A minibinder against a Bacillus class IV aminotransferase

The starting design is a 93-residue minibinder that lays three helices and their neighboring loops against a class IV aminotransferase from Bacillus. The structures here are computed rather than measured, so every effect on binding is a prediction.

Target sequence: TVPAEKEGVILQVRRNTPEGPFRLKSHHFLNNLYGKRELGHDAAKEGIFLTEGGAVAEGIVSNIFWRKDGCVYTPSLDTGILDGVTRRYVIERLADMGIEVIQGVYPLEELLFADEAWMTNSVQEIVPFRRIGSTEFPGKDGNLSKRLQEAYTNDRKAAKDYI

Starting binder: GHAKVLAYLSIGAQIFALLANGEAEKQPARFDSLVARIDRVEEALSDEELELVIPVMERFNREFGPDADPLPQNVDPDDSRATMRRYLAELLQ

Computed backbone of the complex, before any changes:
């Protein structure tokens, strides 16, 4: 089963950006495998890659979001990350709620100083972090991530009803 | 057997072909589905299986990955899968 919350582990292995035909892709098979080797086997953990320059990139199997005050942030595609389907959903859904997701290049401390953080992927959907490194977060008690997962669940059920 | 390792390599070959041929953006649902599938397999790999997959993918990436010279063109995923399986077989000898 999917854990209700995750511990984020900042990986020493950095996310690379390939040249040539792979430049627009954030998922690199070998880089992921090295990340998985570093992270180990624990369903309650997600490894978080930084770029070579130290900016927040993405998780091994996820995209990363955080909220500070009334603003939501996520790394921009210029960091070389995967433009995941659930990432796109969250950006669109927050816009519908009147919240613009600010996309950029952010040092790790911006994530660590956040009020709330969560990961996204198509299998686990929206999962909050209870901790990243030594920094504590609200986890499953986070208001915005909970609202997003409720909306995702409702949208998924509605789509099944129309097919 | 090595069922999960073989599943990983098979899905990886399909993703590699979509990326190398510039088709991933043209087939976003297929690309997203393959990514979800390989992520599930990756999560299930044991330490022993991971240590089989890594050297296979290291060798494949050197010859065909983003740093290859020349870069691969017109990739057939069946050829990529066969190559990866051959690398695995050689590793296990």
């Amino acid at each position: 089963t999917v854990p209700a919350e995750k511990e984020g582990v900042i990986l020493q292995v950095r996310r690379n950006t390939p040249e040539g035909p792979f430049r627009l892709k954030s998922h690199h098979f070998l880089n992921n495998l090295y990340g998985k080797r570093e992270l180990g086997h624990d369903a309650a953990k997600e490894g978080i890659f930084l770029t070579e320059g130290g900016a927040v990139a993405e998780g091994i199997v996820s995209n990363i979001f955080w909220r500070k005050d009334g603003c939501v942030y996520t790394p921009s595609l210029d960091t070389g990350i995967l433009d995941g389907v659930t990432r796109r959903y969250v950006i669109e859904r927050l816009a519908d709620m009147g919240i613009e997701v600010i996309q950029g290049v952010y040092p790790l401390e911006e994530l660590l100083f956040a009020d709330e953080a969560w990961m996204t992927n198509s299998v686990q959907e929206i999962v909050p972090f209870r901790r990243i490194g030594s920094t504590e977060f609200p986890g499953k008690d986070g208001n915005l991530s909970k609202r997003l997962q409720e909306a995702y669940t409702n949208d998924r059920k509605a789509a099944k009803d129309y097919i | 057997g090595h069922a999960k390792v073989l599943a990983y390599l098979s899905i990886g070959a399909q993703i590699f072909a979509l990326l190398a041929n510039g088709e991933a953006e043209k087939q976003p649902a297929r690309f997203d589905s393959l990514v979800a599938r390989i992520d599930r397999v990756e999560e299930a790999l044991s330490d022993e299986e991971l240590e089989l997959v890594i050297p296979v993918m290291e060798r494949f990436n050197r010859e065909f990955g983003p740093d290859a010279d020349p870069l691969p063109q017109n990739v057939d995923p069946d050829d990529s899968r066969a190559t990866m399986r051959r690398y695995l077989a050689e590793l296990l000898q």

Much of the interface is hydrophobic. On binder helix 1, Y8 meets target L33, I15 meets target F29, and F16 and L19 rest on target F22. Helix 3 lines up L50, V53, I54 and M57 around target L33. Salt bridges join binder D32 and E43, on helix 2, to target R88 and K36 respectively, and binder E51 to target R37. Each step makes two replacements in the reference, the best design so far. Residues belong to the binder unless assigned to the target.

Step 1 is E43R/L71F. E43 pairs with target K36, and L71, in a loop, rests on target P21. Predicted affinity turns out far lower. The variant has no reliable placement, but an arginine facing a lysine plausibly turns attraction into repulsion.

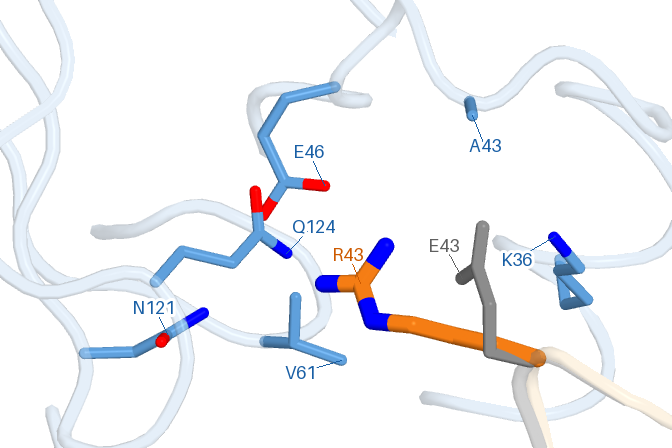
E43R overlaid on the earlier pose near target K36, V61 and Q124, with the old side chain gray, the new one orange and target residues blue. In every panel, a dashed line is a polar contact in that particular model; the text counts only contacts that most of the models share.

Step 2 is D39P/L50R. D39, on helix 2, touches target V61, while L50 lies against target L33, K36 and R37. The change seems to hurt modeled binding badly, and no clear pose emerges. Proline may disrupt the helix, and arginine would bring positive charge to two basic target residues.

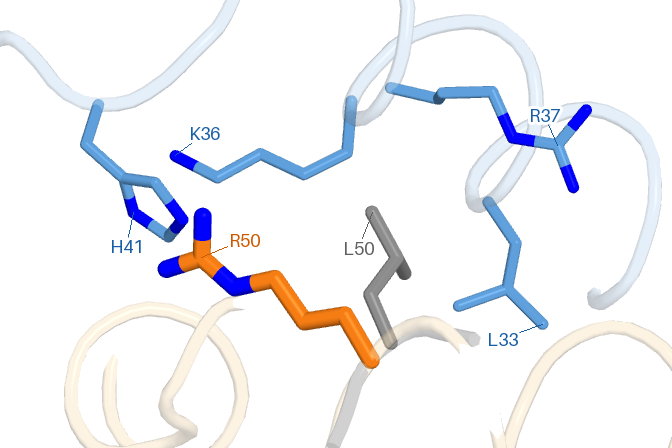
L50R overlaid on the earlier pose, with target L33, K36, R37 and H41.

Step 3, Y8M/F16V, replaces the helix 1 rings that meet target L33 and F22, respectively. With these replacements, the binder is expected to bind far worse. Its position is uncertain, though losing two broad aromatic surfaces probably leaves less to pack against the target.

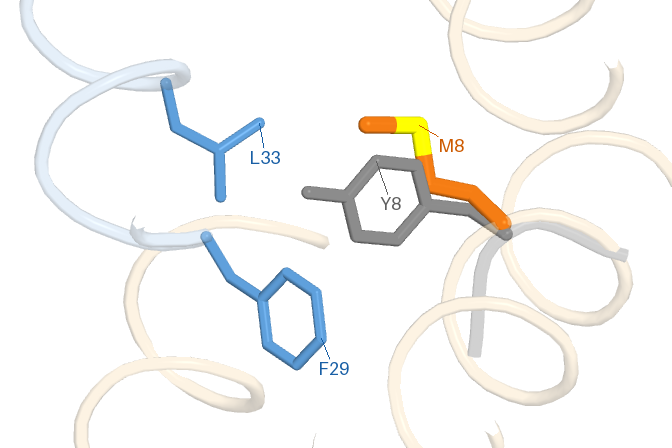
Y8M overlaid on the earlier pose, with target F29 and L33.

Step 4 is D47E/P66F. D47, on helix 3, hydrogen-bonds to target H41, and loop residue P66 touches target P18 and F22. The target is predicted to be bound less well than by the reference. No dependable contacts explain this, although removing proline could loosen the loop.

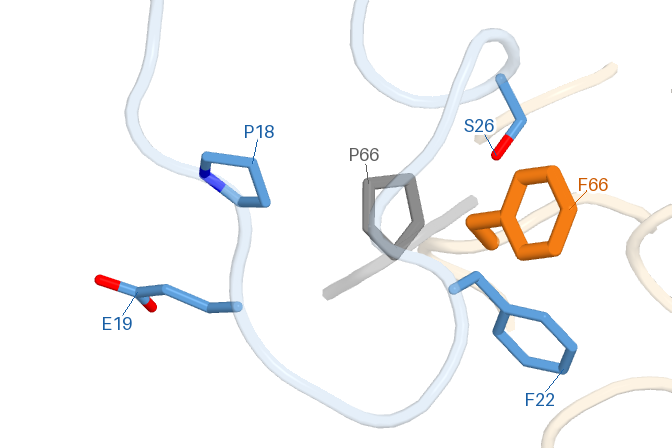
P66F with target P18, E19, F22 and S26.

Step 5, F16L/L50S, alters F16's contact with target F22 and L50's with target L33, K36 and R37. The computed consequence is weakened binding. The pose is unresolved, but serine is probably too small and polar to cover the surface that leucine does.

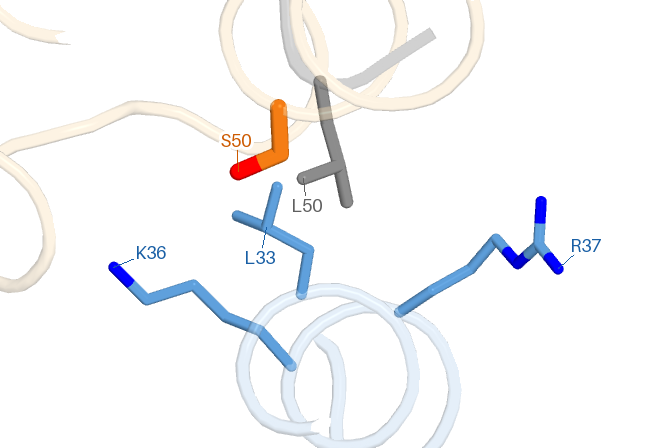
L50S with target L33, K36 and R37.

Step 6 is L50Q/E58L. Along with that same leucine, it replaces E58 on helix 3, which touches target L30 and hydrogen-bonds to target Y34. Modeled affinity comes out lower, without a trustworthy pose. Glutamine is less hydrophobic at 50 and leucine cannot supply the hydrogen bond at 58, so either could be responsible.

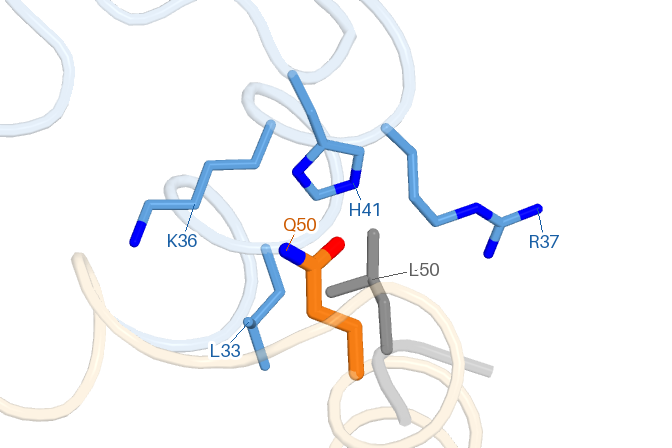
L50Q with target L33, K36, R37 and H41.

Step 7, I54V/N61S, falls on helix 3, where I54 lies against target L33 and R37 and N61 grazes target L30. The change appears to hurt predicted binding. New contacts cannot be assigned, but valine's missing carbon may leave the packing looser.

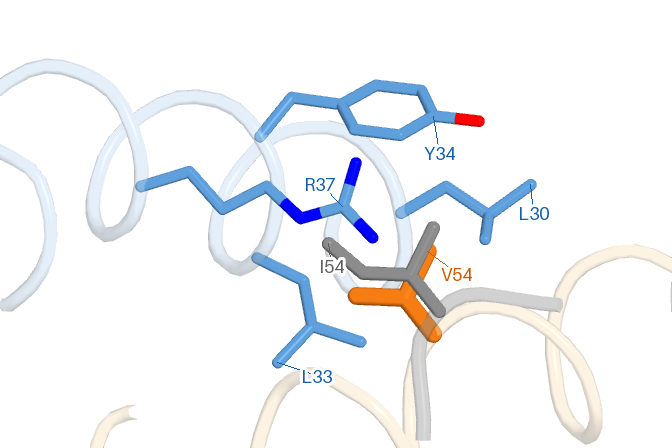
I54V with target L30, L33, Y34 and R37.

Step 8, I54T/F64R, replaces that isoleucine together with F64, a helix 3 residue that only brushes target F22. If these are made, the binder is predicted to bind far worse. There is no convincing pose, though threonine would put a hydroxyl against target L33, a likely cost. Arginine's share is unknown.

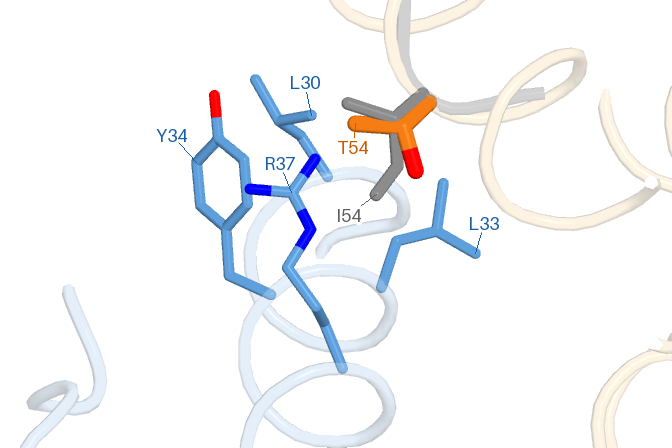
I54T overlaid on the earlier pose, with target L30, L33, Y34 and R37.

Step 9 is L19F/F64L. Both old residues meet target F22, L19 closely and F64 marginally. Afterward, the target is expected to be bound more weakly than by the reference, still the starting design. With no settled pose, the cause is unclear, although a ring at 19 might crowd the site.

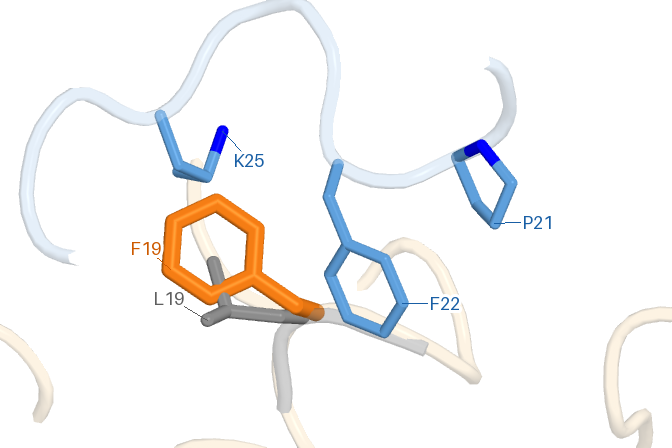
L19F overlaid on the earlier pose, with target P21, F22 and K25.

Step 10 is E25G/M57G. Loop residue E25 skims target L24 and K25, while M57 covers target F29 and L33. The predicted result is roughly preserved binding, and the reference stays. G25 makes no lasting contact, G57 just reaches target L30, and L45 loses its backbone hydrogen bond to target H41. The methionine seems less important than its central position suggests.

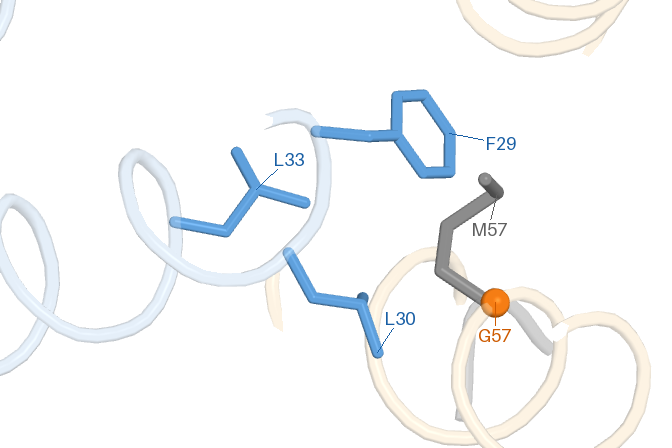
M57G with target F29, L30 and L33.

Step 11 is G12I/F64E. G12, on helix 1, scarcely reaches target F29, and F64 has its glancing contact with target F22. Predicted affinity turns out far higher, and this becomes the reference. I12 now sits against target F29, while E64 has no persistent partner. I38 also gains target F29, L19 gains target S26, and D67 hydrogen-bonds to target H27, though M57 leaves target L33. Isoleucine plausibly fills a gap beside the target's ring and steadies the helix better than glycine, but its effect cannot be separated from that of F64E.

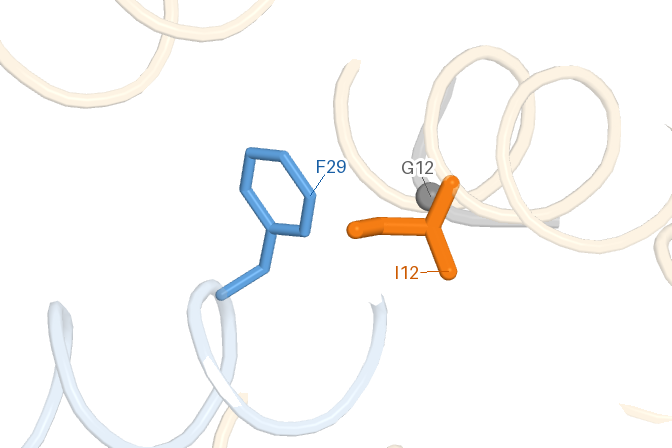
G12I with target F29.

Step 12, R40H/E42L, falls on helix 2. In the reference, R40 only grazes target V123, and E42 rests on target L33. The change seems to help modeled binding greatly, and both replacements join the reference. H40 remains marginal at target V123, while L42 lies along target N32 and K36. L19 picks up target R23, A24 and E25 reach target F22, and M57 loses target F29 and L30. Leucine may suit this spot because it can cover the lysine's hydrocarbon stem without burying a charge, though the histidine may contribute too.

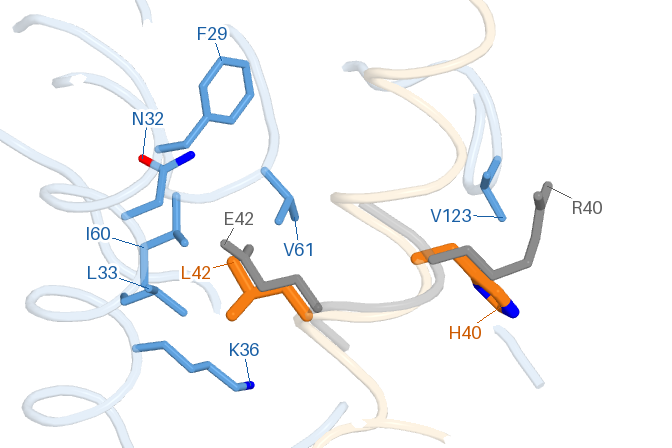
E42L and R40H with target F29, N32, L33, K36 and V123.

Step 13, L6E/R37E, replaces residues on helices 1 and 2 that have no regular contact with the target. With these made, the binder is expected to bind about equally well, and the reference is retained. Neither glutamate engages the target, which probably explains the tolerance. Elsewhere, L42 gains target L33, while A24, D32 and L71 lose some packing.

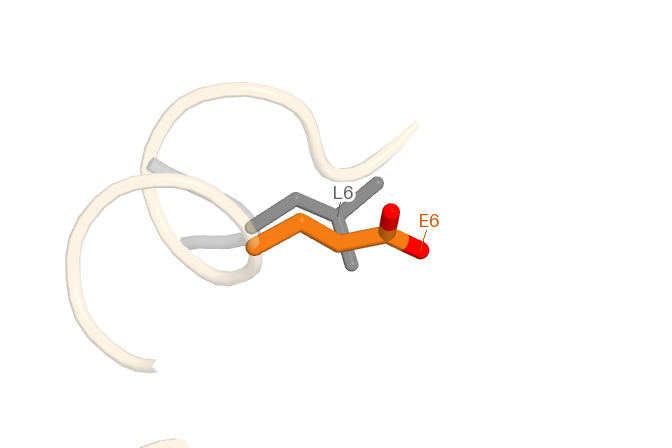
L6E, with no target residue near enough to be drawn.

Step 14 is I12F/D32S. I12 sits on target F29, and D32 touches target V85 and pairs with target R88. The target is predicted to be bound about as well as by the reference, so neither replacement is kept. F12 still meets target F29, but S32 hardly reaches either former partner. Y8 gains a hydrogen bond to the backbone of target F29, and F16 and A20 take over from A24 and E25 at target F22. Either the salt bridge is dispensable or the new contacts offset its loss.

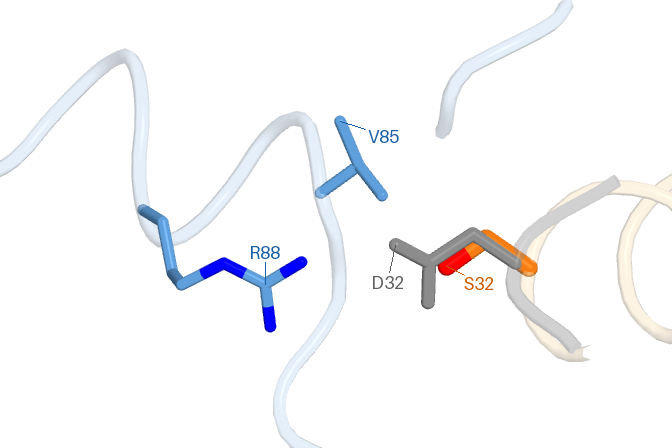
D32S with target V85 and R88.

Step 15 is Y8V/N61A. Y8 leans on target L33, and N61 brushes target L30. The computed consequence is greatly weakened binding. Neither new side chain holds a contact, and L19 loses target R23 while A24 and E25 lose target F22. Tyrosine is the likelier loss, since it has the more substantial contact and Y8M also accompanies a large drop, but neither step isolates it.

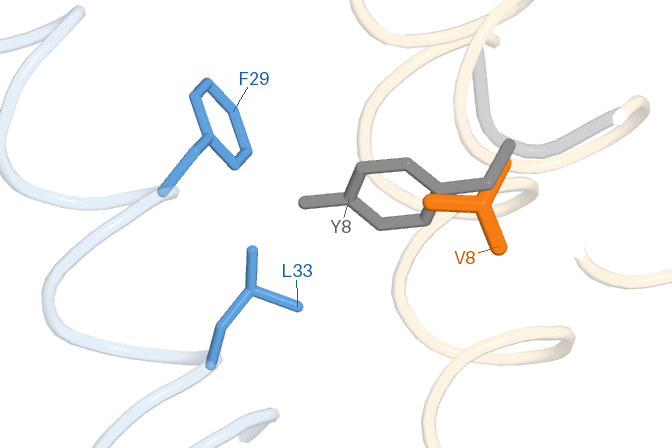
Y8V with target F29 and L33.

Step 16 is E43K/E58D. E43 now touches target V61 and hydrogen-bonds to target Q124. E58 lies against target L30 and Y34, hydrogen-bonding to the latter. Predicted affinity comes out far lower, and the binder cannot be placed reliably. As with E43R, positive charge near target K36 may be unfavorable, and the shorter aspartate may fail to reach target Y34.

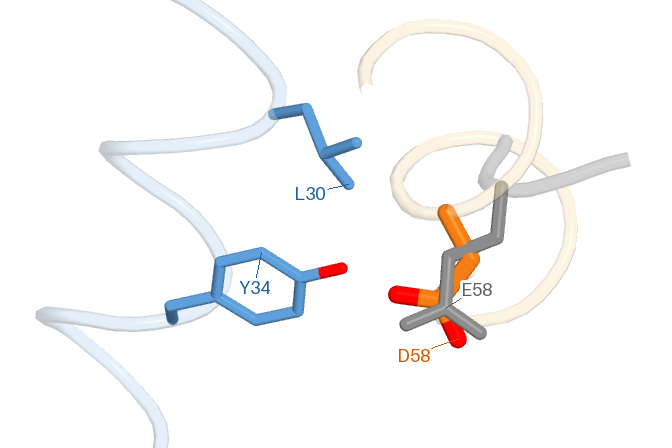
E58D overlaid on the earlier pose, with target L30 and Y34.

Step 17 is L19E/A36I. L19 nestles among target F22, R23, K25 and S26, while A36, on helix 2, skims target S122 and V123. The change seems to do little to modeled binding, and the reference stands. E19 lies against target L24 and K25 and hydrogen-bonds to the backbone of target K25 and S26 and to that serine's side chain. I36 meets target S122, and E43 regains its salt bridge to target K36. These gains may balance packing lost at target F22 and between V35 and target F29.

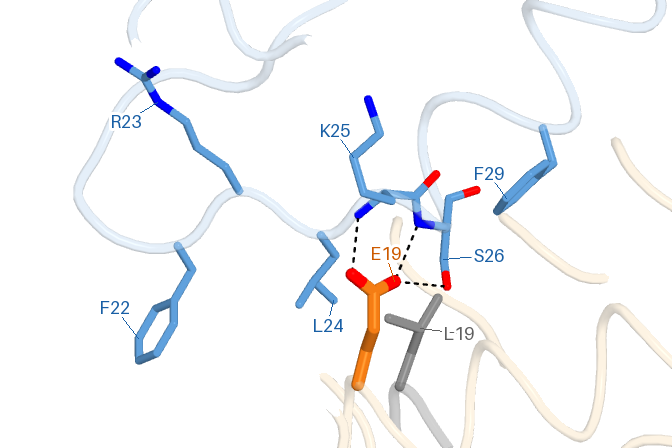
L19E with target F22, R23, L24, K25 and S26.

The best design overall is the one from step 12, carrying G12I/R40H/E42L/F64E. It is predicted to bind far better than the start, with a confidently modeled interface.

Final binder: GHAKVLAYLSIIAQIFALLANGEAEKQPARFDSLVARIDHVLEALSDEELELVIPVMERFNREEGPDADPLPQNVDPDDSRATMRRYLAELLQ

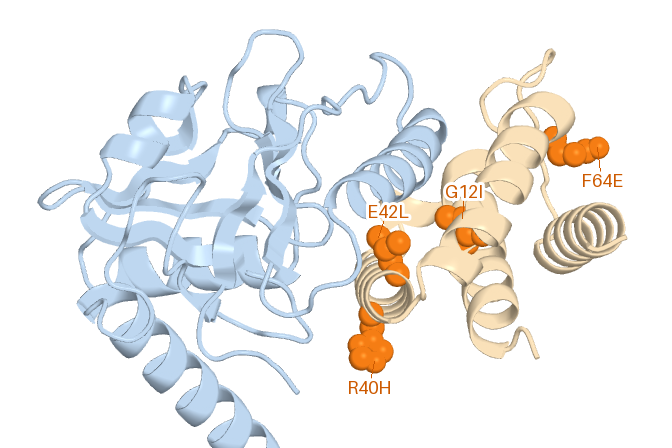
The whole final complex, with the target pale blue, the binder pale orange and side chains that differ from the start as orange spheres.

The predictions favor a binder that covers target F29 and L33 with substantial hydrophobic side chains. Around target F29, that means isoleucine or perhaps phenylalanine at 12, supported by I15, V35 and I38. Around target L33, it means Y8, L50, V53 and I54, with leucine at 42 against neighboring target N32 and K36. Polar contacts frame this patch: glutamates at 43, 51 and 58 reach target Q124, R37 and Y34, respectively, and D67 meets target H27. Position 19 appears to accept either leucine's packing or glutamate's hydrogen bonds, and positions 6, 25, 32, 37 and 57 tolerate the replacements tried.

The predictions argue against positive charge at 43 or 50, near target K36 and R37, against smaller or more polar side chains at 8, 50 and 54, and against proline within helix 2. They also favor keeping F16 and E58. Because every replacement comes paired with another, these preferences are inferences, firmest where different replacements at one position point the same way.